# Swaps in a minibinder against single strand DNA binding protein

A threonine sits between two aspartates in a short loop joining two strands of the target, single strand DNA binding protein. Elsewhere the site offers valines, polar side chains and charges of both signs.

Target sequence: MKSSHTRKETIMAVVYSSLSDDFAGKKAFFTAQNSAVSFKELRGKTIEIKDIVITEDDVVDTDTGEVETRRAITVIDKDGNAFGTSSQTVVAQIQRLVDILGDVKSWPEPVAVVIGTAKSGRGREYTTVTLA

Starting binder, 73 residues: QLYFDSEEELRDYLRRLLRLLRRFRRRGGSSRRIRRLVRIFRDQYLRFRFIYTGRERRIIERFLRRVRREFFQ

Co-folded model of the target and the binder:
């Protein structure tokens, strides 16, 4: 018997991954998420990006009560350390990096990036990513 | 919003979410709509727990306990 399983809500979805598509890659992703630290803890540091996983999930817009989709990124460095963020600025910067440099699987070597900070027009600090 | 630049921004988002839930309740909104919104927020938090600091996690989890008491018993 089939219960209703037509879901109107999005569950977490992987929309891009440079990890292998097999069971080992899925285990690596699970492990990375469990051990990841926030990009906010990396401010002022350089990391060498080896792998990237982009996921989507639903969020509530508190002004309208509508549900929107937002992206999060998990980065794995050359040493296997994992870092995560859903900062809109950082997500956009990482996506642009991949768009310009090409598919992460095709990179000849890990790509070094600097995790920096900037200030908004209201003076709030936010995290940024630039090539090293 | 999944990401907060500061603790103040997180608390502001949670306050706005609580106000939204209370507004739906006052307008005769279905408890299903309130339950759905809370579930979406809770589930995204659990799935993306790794993007939050320990302090942010404590703030969010306290908020979720408060919402459970106020809206769900």

All structures and outcomes here are computational predictions, plausible but not measured by experiment. Each candidate adds swaps to the reference, the best design so far, and those swaps carry forward only if it becomes the new reference. The starting binder has no reliable placement on the target.

## Candidate 1: I to S at position 40, E to K at position 56

Binder I40 in helix 2 and E56 in helix 3 have no assignable partners yet. The modelled interaction gets weaker. The binder remains unplaced, so contacts cannot separate the loss of a hydrophobic side chain from the charge reversal.

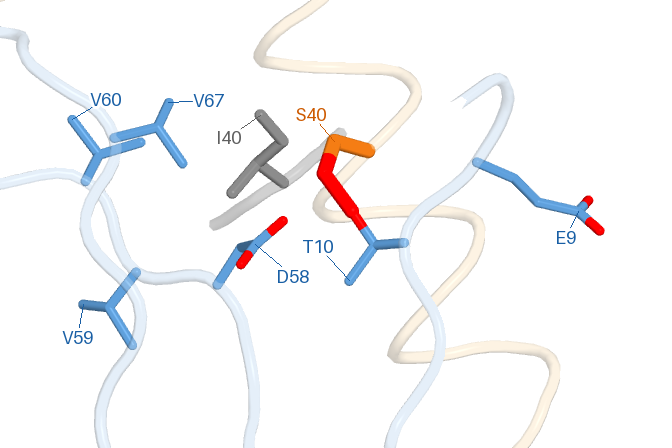
I to S at position 40 near target D58, V59, V60 and V67, with the old side chain gray, the new one orange and target residues blue. Throughout, dashed lines are the polar contacts of just the one model drawn; a bond that most other predictions lack is treated as absent in the text.

## Candidate 2: Y to E at position 3, F to Y at position 48

Binder Y3 lies in the N-terminal loop and F48 in helix 2, both without known contacts. The modelled interaction gets stronger, and this becomes the reference.

The binder now has a defined pose. Its E3 forms a salt bridge with target K40 and hydrogen bonds to T85 and the backbone of S86 and S87. Binder Y48 packs against target M12, D57 and A72 and hydrogen bonds to T55. Both swaps plausibly supply polar partners, though neither is isolated.

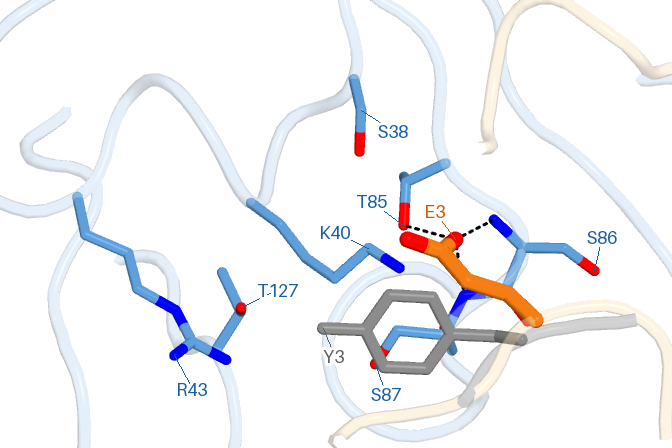
Y to E at position 3, with target K40, T85, S86 and S87.

## Candidate 3: R to Y at position 16, L to T at position 17, R to V at position 36

In binder helix 1, R16 and L17 rest against target T62, the threonine between the aspartates, and R16 hydrogen bonds to it. Binder R36 in helix 2 pairs with target E9. The modelled interaction is about unchanged.

Binder Y16 moves onto target D63, T17 only grazes T62, and V36 has no steady partner. New contacts from binder F41 and Q44 to target T62, V59 and V60 may offset the losses.

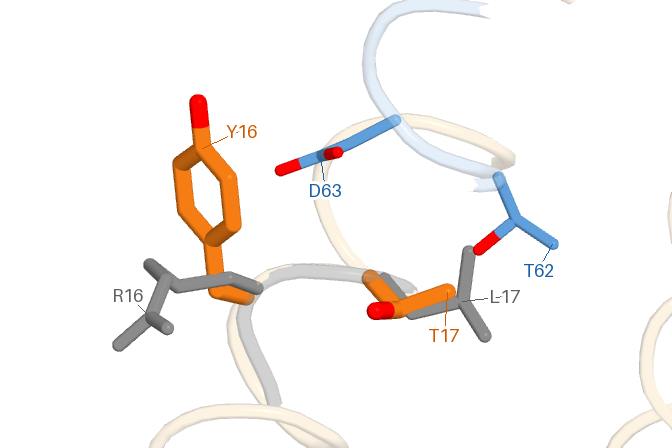
R to Y at position 16 and L to T at position 17 beside target T62 and D63, with the old binder laid onto the new pose.

## Candidate 4: D to E at position 5

Binder D5, in the N-terminal loop, lies against target Y126. Lengthening it leaves the modelled interaction much as it is. Binder E5 keeps that contact and reaches target R43, but the salt bridge brings no clear gain, perhaps because water competes for both charges.

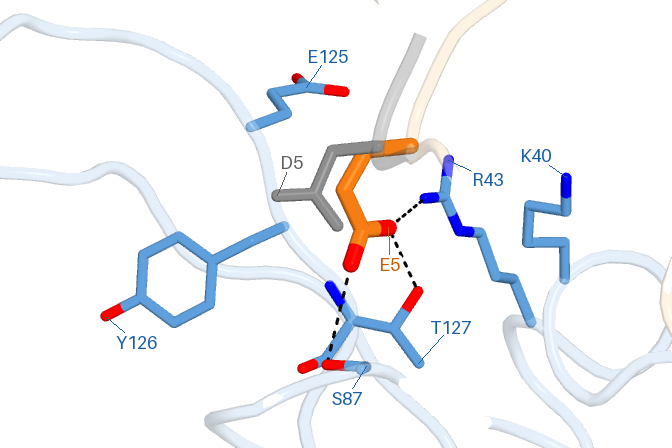
D to E at position 5, with target R43 and Y126.

## Candidate 5: L to Q at position 2, E to Q at position 3, Y to K at position 48

Binder L2 touches target V59 and S86, E3 bonds to target K40 and the T85 to S87 stretch, and Y48 sits by target M12, T55, D57 and A72. The modelled interaction holds level.

Binder Q2 retains target V59, while Q3 only packs against target S87. Binder K48 keeps the target M12 and A72 contacts and the T55 hydrogen bond, suggesting that a long donor can stand in for tyrosine. The salt bridge at position 3 appears dispensable in this combination.

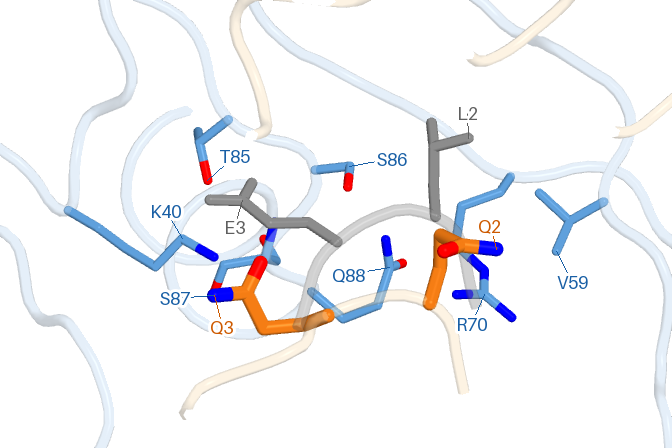
L to Q at position 2 and E to Q at position 3, with target K40, V59, S86 and S87.

## Candidate 6: D to E at position 5, R to M at position 23, R to Q at position 47, T to F at position 53

Binder D5 touches target Y126, while R23 in helix 1 and T53 in a loop merely brush target D63 and E41. Binder R47 in helix 2 pairs with target D57, packs against M12 and bonds to the T10 backbone.

The modelled interaction gets weaker, and the pose becomes unreliable. Glutamine cannot form the salt bridge, making position 47 a likely but unproven cause.

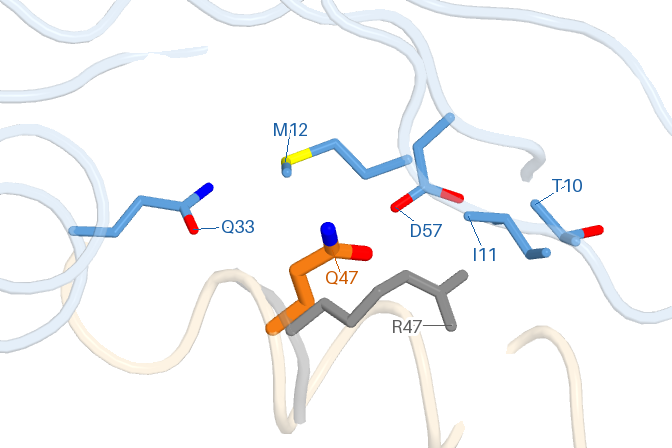
R to Q at position 47, with target T10, M12 and D57.

## Candidate 7: I to L at position 51

Binder I51, late in helix 2, packs against target G84 and T85, and its backbone bonds to target S38. With leucine the modelled interaction gets stronger, giving a new reference.

Binder L51 keeps the packing, but its backbone now bonds to target K40. Binder E3 picks up target S38, and binder I40 gains target V59. Moving the side-chain branch away from the backbone probably lets the helix seat better.

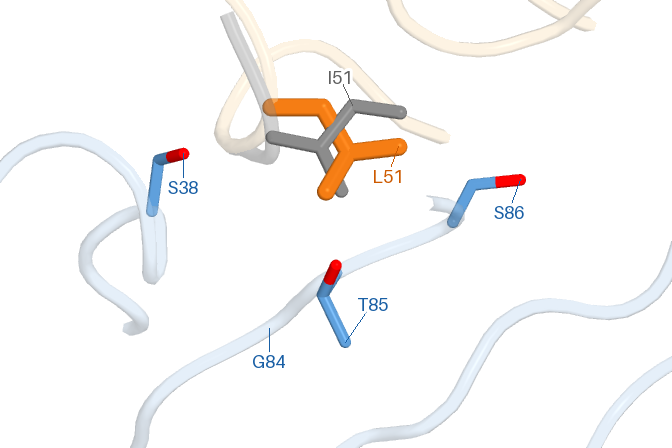
I to L at position 51, with target S38, G84 and T85.

## Candidate 8: D to S at position 43

Binder D43 in helix 2 only skims target T10. There is no real change in the modelled interaction. Serine is just as peripheral, so the charge seems to matter little, and a new contact between binder Q44 and target V59 brings no evident benefit.

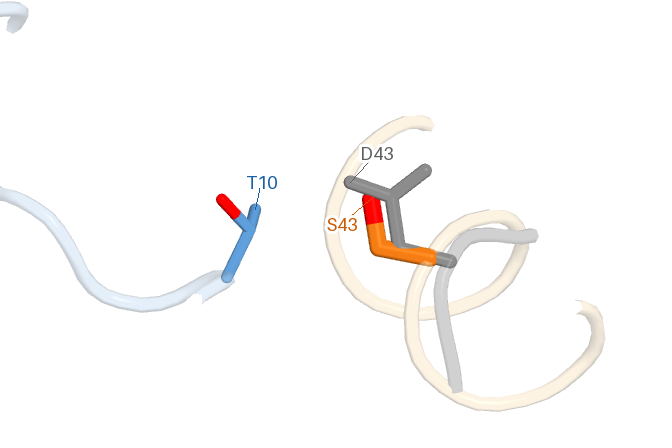
D to S at position 43, beside target T10.

## Candidate 9: F to M at position 4, R to Y at position 39, L to I at position 51

The backbones of binder F4, in the N-terminal loop, and L51 both bond to target K40, and L51 also covers target G84 and T85. Binder R39 in helix 2 lies near the like-charged target R7. Together the swaps make the modelled interaction weaker.

Binder M4 keeps its backbone bond and Y39 has no steady contact. Binder I51 returns to target S38 and loses G84, while binder I40 loses target V59. This resembles candidate 7 in reverse, though the other swaps may contribute.

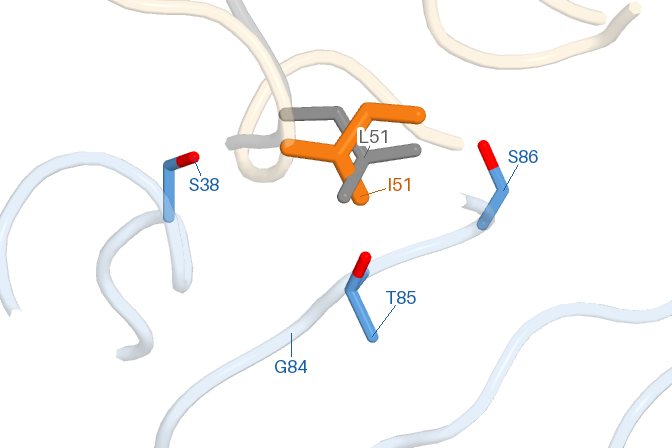
L to I at position 51, with target S38, G84 and T85.

## Candidate 10: D to E at position 5, R to E at position 16, L to A at position 20, D to G at position 43

Binder D5 and D43 make only glancing contacts. In helix 1, R16 hydrogen bonds to target T62, and L20 packs against target T62 and G65.

The modelled interaction gets far weaker, with no dependable pose. Putting an acid beside the acidic target loop while trimming leucine could explain this, and glycine may also destabilize helix 2.

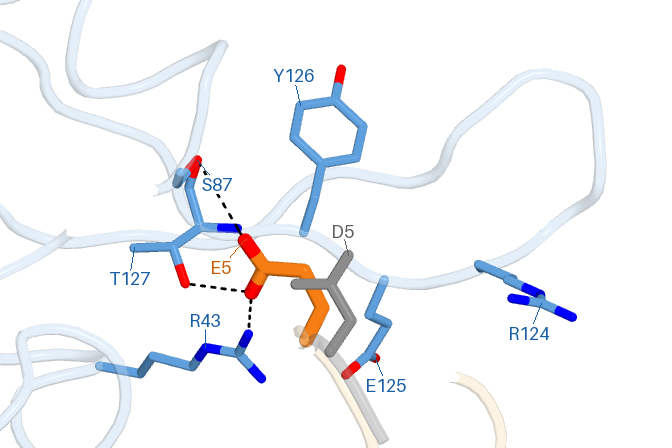
D to E at position 5, with target R43, R124, E125 and Y126.

## Candidate 11: Y to L at position 13

Binder Y13 in helix 1 packs against target T62 and hydrogen bonds to the V60 backbone. This single swap makes the modelled interaction far weaker.

Leucine still touches target T62 but has no hydroxyl for the bond. Binder R16 and L20 gain contacts with target D63 and T64, while binder E3 loses its bonds to target S38 and T85. The tyrosine likely fixes the register of the wider interface.

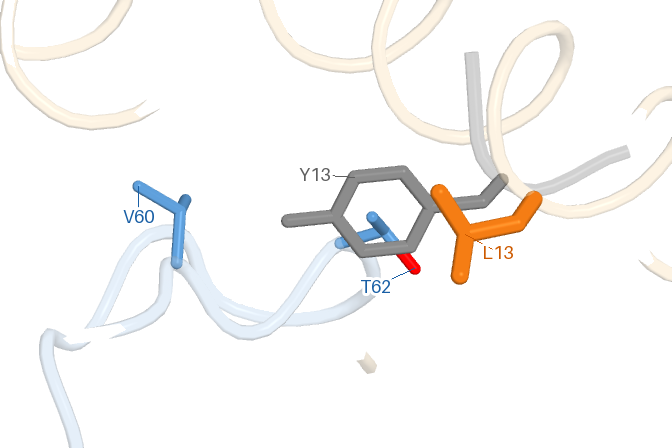
Y to L at position 13, with target V60 and T62.

## Candidate 12: Y to L at position 13, R to E at position 16, R to Y at position 47

Binder Y13 and R16 bond to target V60 and T62, and binder R47 engages target T10, M12 and D57. Here the modelled interaction gets far weaker and no trustworthy pose emerges. Losing Y13 may be enough, as candidate 11 suggests, so the cost of the two arginine swaps is uncertain.

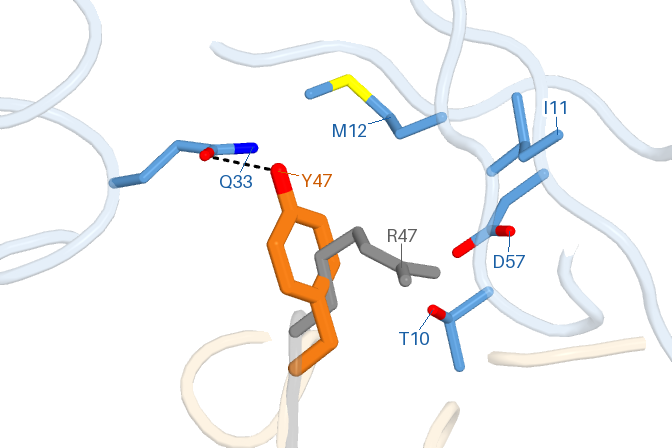
R to Y at position 47, with target T10, M12 and D57.

## Candidate 13: F to Y at position 50

Binder F50 in helix 2 lies against target Q33, A36 and G84. The modelled interaction stays about the same. Tyrosine keeps the first two contacts and makes no hydrogen bond, so its hydroxyl apparently adds little.

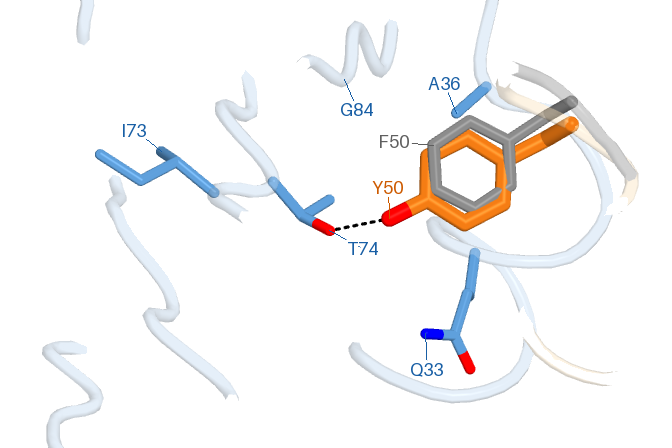
F to Y at position 50, with target Q33, A36 and G84.

## Candidate 14: E to L at position 3, R to L at position 16, L to D at position 20, F to W at position 50

Binder E3 bonds to target S38, T85, S86 and S87. Binder R16 and L20 meet target T62, and F50 touches target Q33, A36 and G84.

The result is a far weaker modelled interaction and an unresolved pose. The leucines cannot make side-chain hydrogen bonds, aspartate would face an acidic loop, and tryptophan adds bulk. Any of these could be responsible.

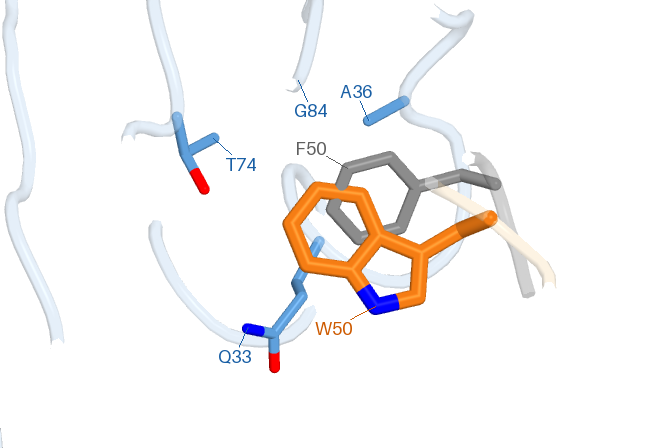
F to W at position 50, with target Q33, A36 and G84.

## Candidate 15: E to T at position 3, R to Y at position 39

Binder E3 reaches target S38 and T85 to S87, while binder R39 sits close to target R7. The modelled interaction gets weaker.

Binder T3 bonds only to target S86, Y39 packs against target R7, and binder F50 loses target G84. Threonine may be too short, since the longer glutamine is tolerated in candidate 5. However, Y39 also appears in the weaker candidate 9 and could share the cost.

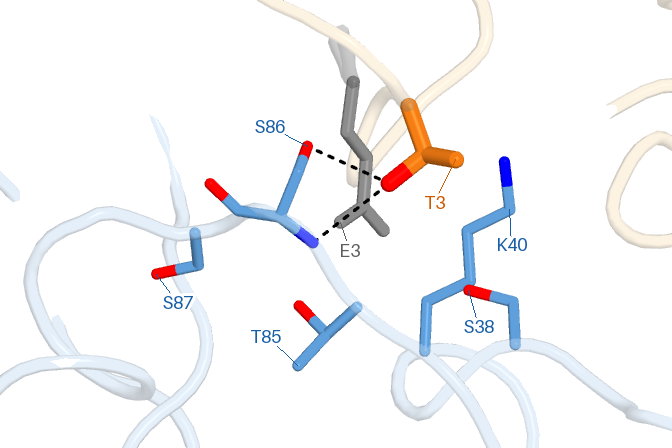
E to T at position 3, with target S38, T85, S86 and S87.

## Candidate 16: L to Q at position 37, I to L at position 40

In binder helix 2, L37 touches target V60, and I40 packs across target D58, V59, V60 and V67. These swaps give a weaker modelled interaction.

Binder Q37 trades its packing for a bond to the target G65 backbone, and L40 touches only target T10 and V60. Poorer cover of the valines is the likely reason, though the swaps cannot be separated.

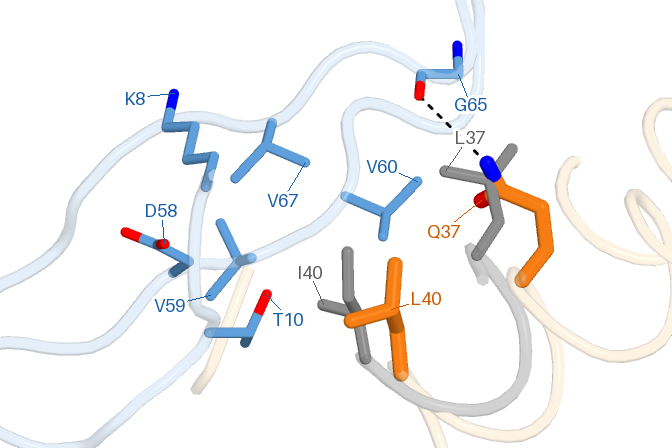
L to Q at position 37 and I to L at position 40, with target T10, V59, V60, G65 and V67.

## Candidate 17: Q to N at position 44

Binder Q44 in helix 2 hovers near target D57, D58 and V59. Shortening it makes the modelled interaction stronger, and the reference now carries N44.

The asparagine bonds to the target D58 backbone, and binder Y48 gains a bond to target D57. The shorter amide probably fits the distance to the strand better.

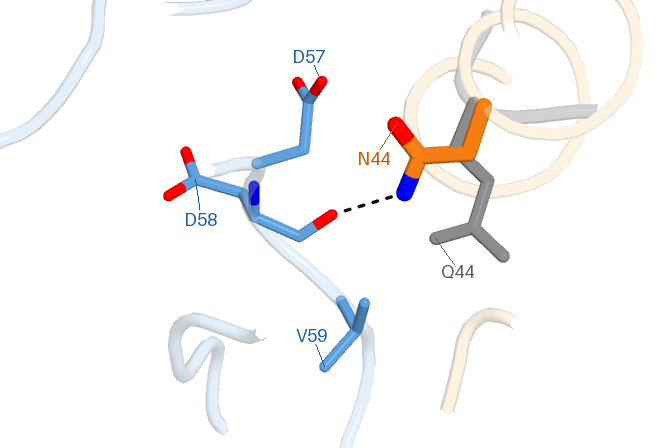
Q to N at position 44, with target D57, D58 and V59.

## Candidate 18: D to E at position 5, S to R at position 31, F to N at position 50

Binder D5 brushes target R124 to Y126, S31 in helix 2 has no steady partner, and F50 touches target A36 and G84. The modelled interaction gets stronger, and all three swaps enter the reference.

Binder E5 pairs with target R43, packs against Y126 and bonds to T127. Binder N50 meets target N34 and S35, bonding to the N34 backbone, while R31 stays unengaged. Added polar contacts plausibly help, but E5 alone is neutral in candidate 4, so credit remains shared.

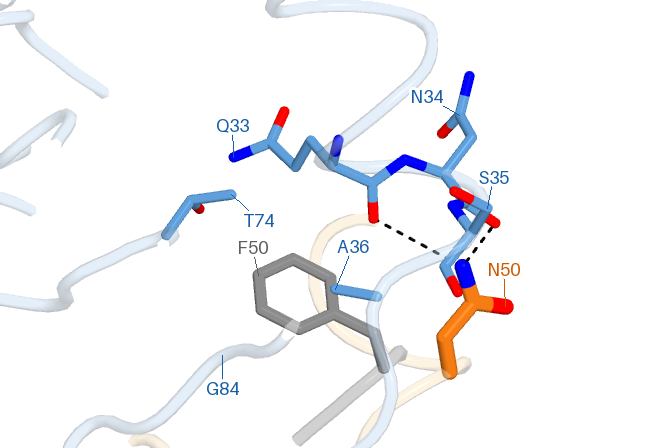
F to N at position 50, with target N34, S35, A36 and G84.

## Candidate 19: L to F at position 17, G to V at position 29, R to E at position 36, I to A at position 60

Binder L17 touches target T62 and R36 grazes target V67. Binder G29, in a loop, and I60, in helix 3, have no steady target contacts. A stronger modelled interaction results, and this becomes the reference.

Binder F17 spans target V60 and T62, E36 just reaches target R7, and V29 and A60 remain unengaged. Binder E3 regains its salt bridge with target K40, and N50 shifts its bond to the target A36 backbone. The ring's wider coverage may help, as may indirect effects of the other swaps.

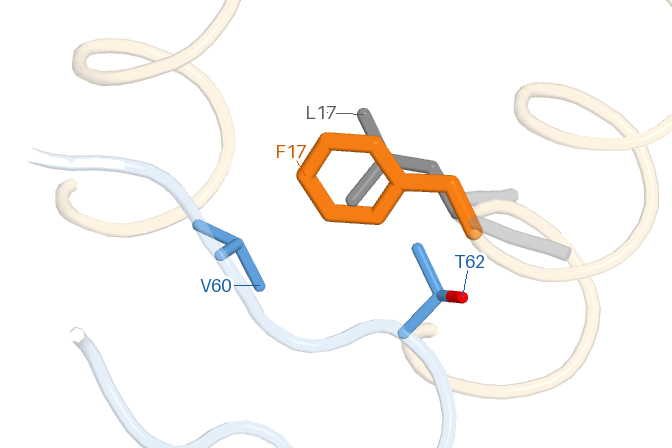
L to F at position 17, with target V60 and T62.

## The resulting design

Candidate 19 is the best overall, with a confidently predicted interface and a far stronger modelled interaction than the start.

Final sequence: QLEFESEEELRDYLRRFLRLLRRFRRRGVSRRRIRELVRIFRDNYLRYRNLYTGRERRIAERFLRRVRREFFQ

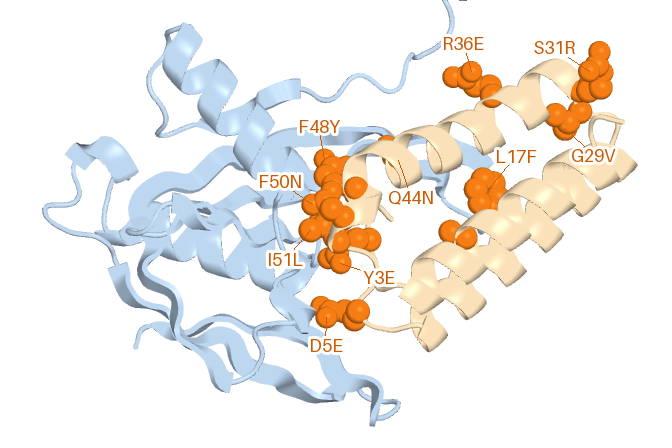
The whole final complex, with the target pale blue, the binder pale orange and side chains that differ from the start as orange spheres.

## What this target wants from a binder

The predictions favor a binder that covers the target's D57 to V67 hairpin and hydrogen bonds to its exposed backbone. Single swaps give the clearest support to tyrosine at binder position 13, bonding to target V60, asparagine at 44, bonding to target D58, and leucine at 51, packed by target A36 to S38 and G84.

With less certainty, they favor hydrophobic side chains at binder positions 17, 20, 37 and 40 over target V59, V60, T62 and V67. Arginine at 47 and tyrosine at 48 suit target D57, and a small amide at 50 suits the backbone around target Q33 to A36. Glutamates at binder positions 3 and 5 complement target K40 and R43 and nearby hydroxyls, although salt bridges alone do not guarantee a predicted gain.

The clearest thing to avoid is leucine in place of binder Y13. Combined swaps also argue against acids at 16 or 20, removing R47, a short or nonpolar residue at 3, and reduced packing at 37 and 40.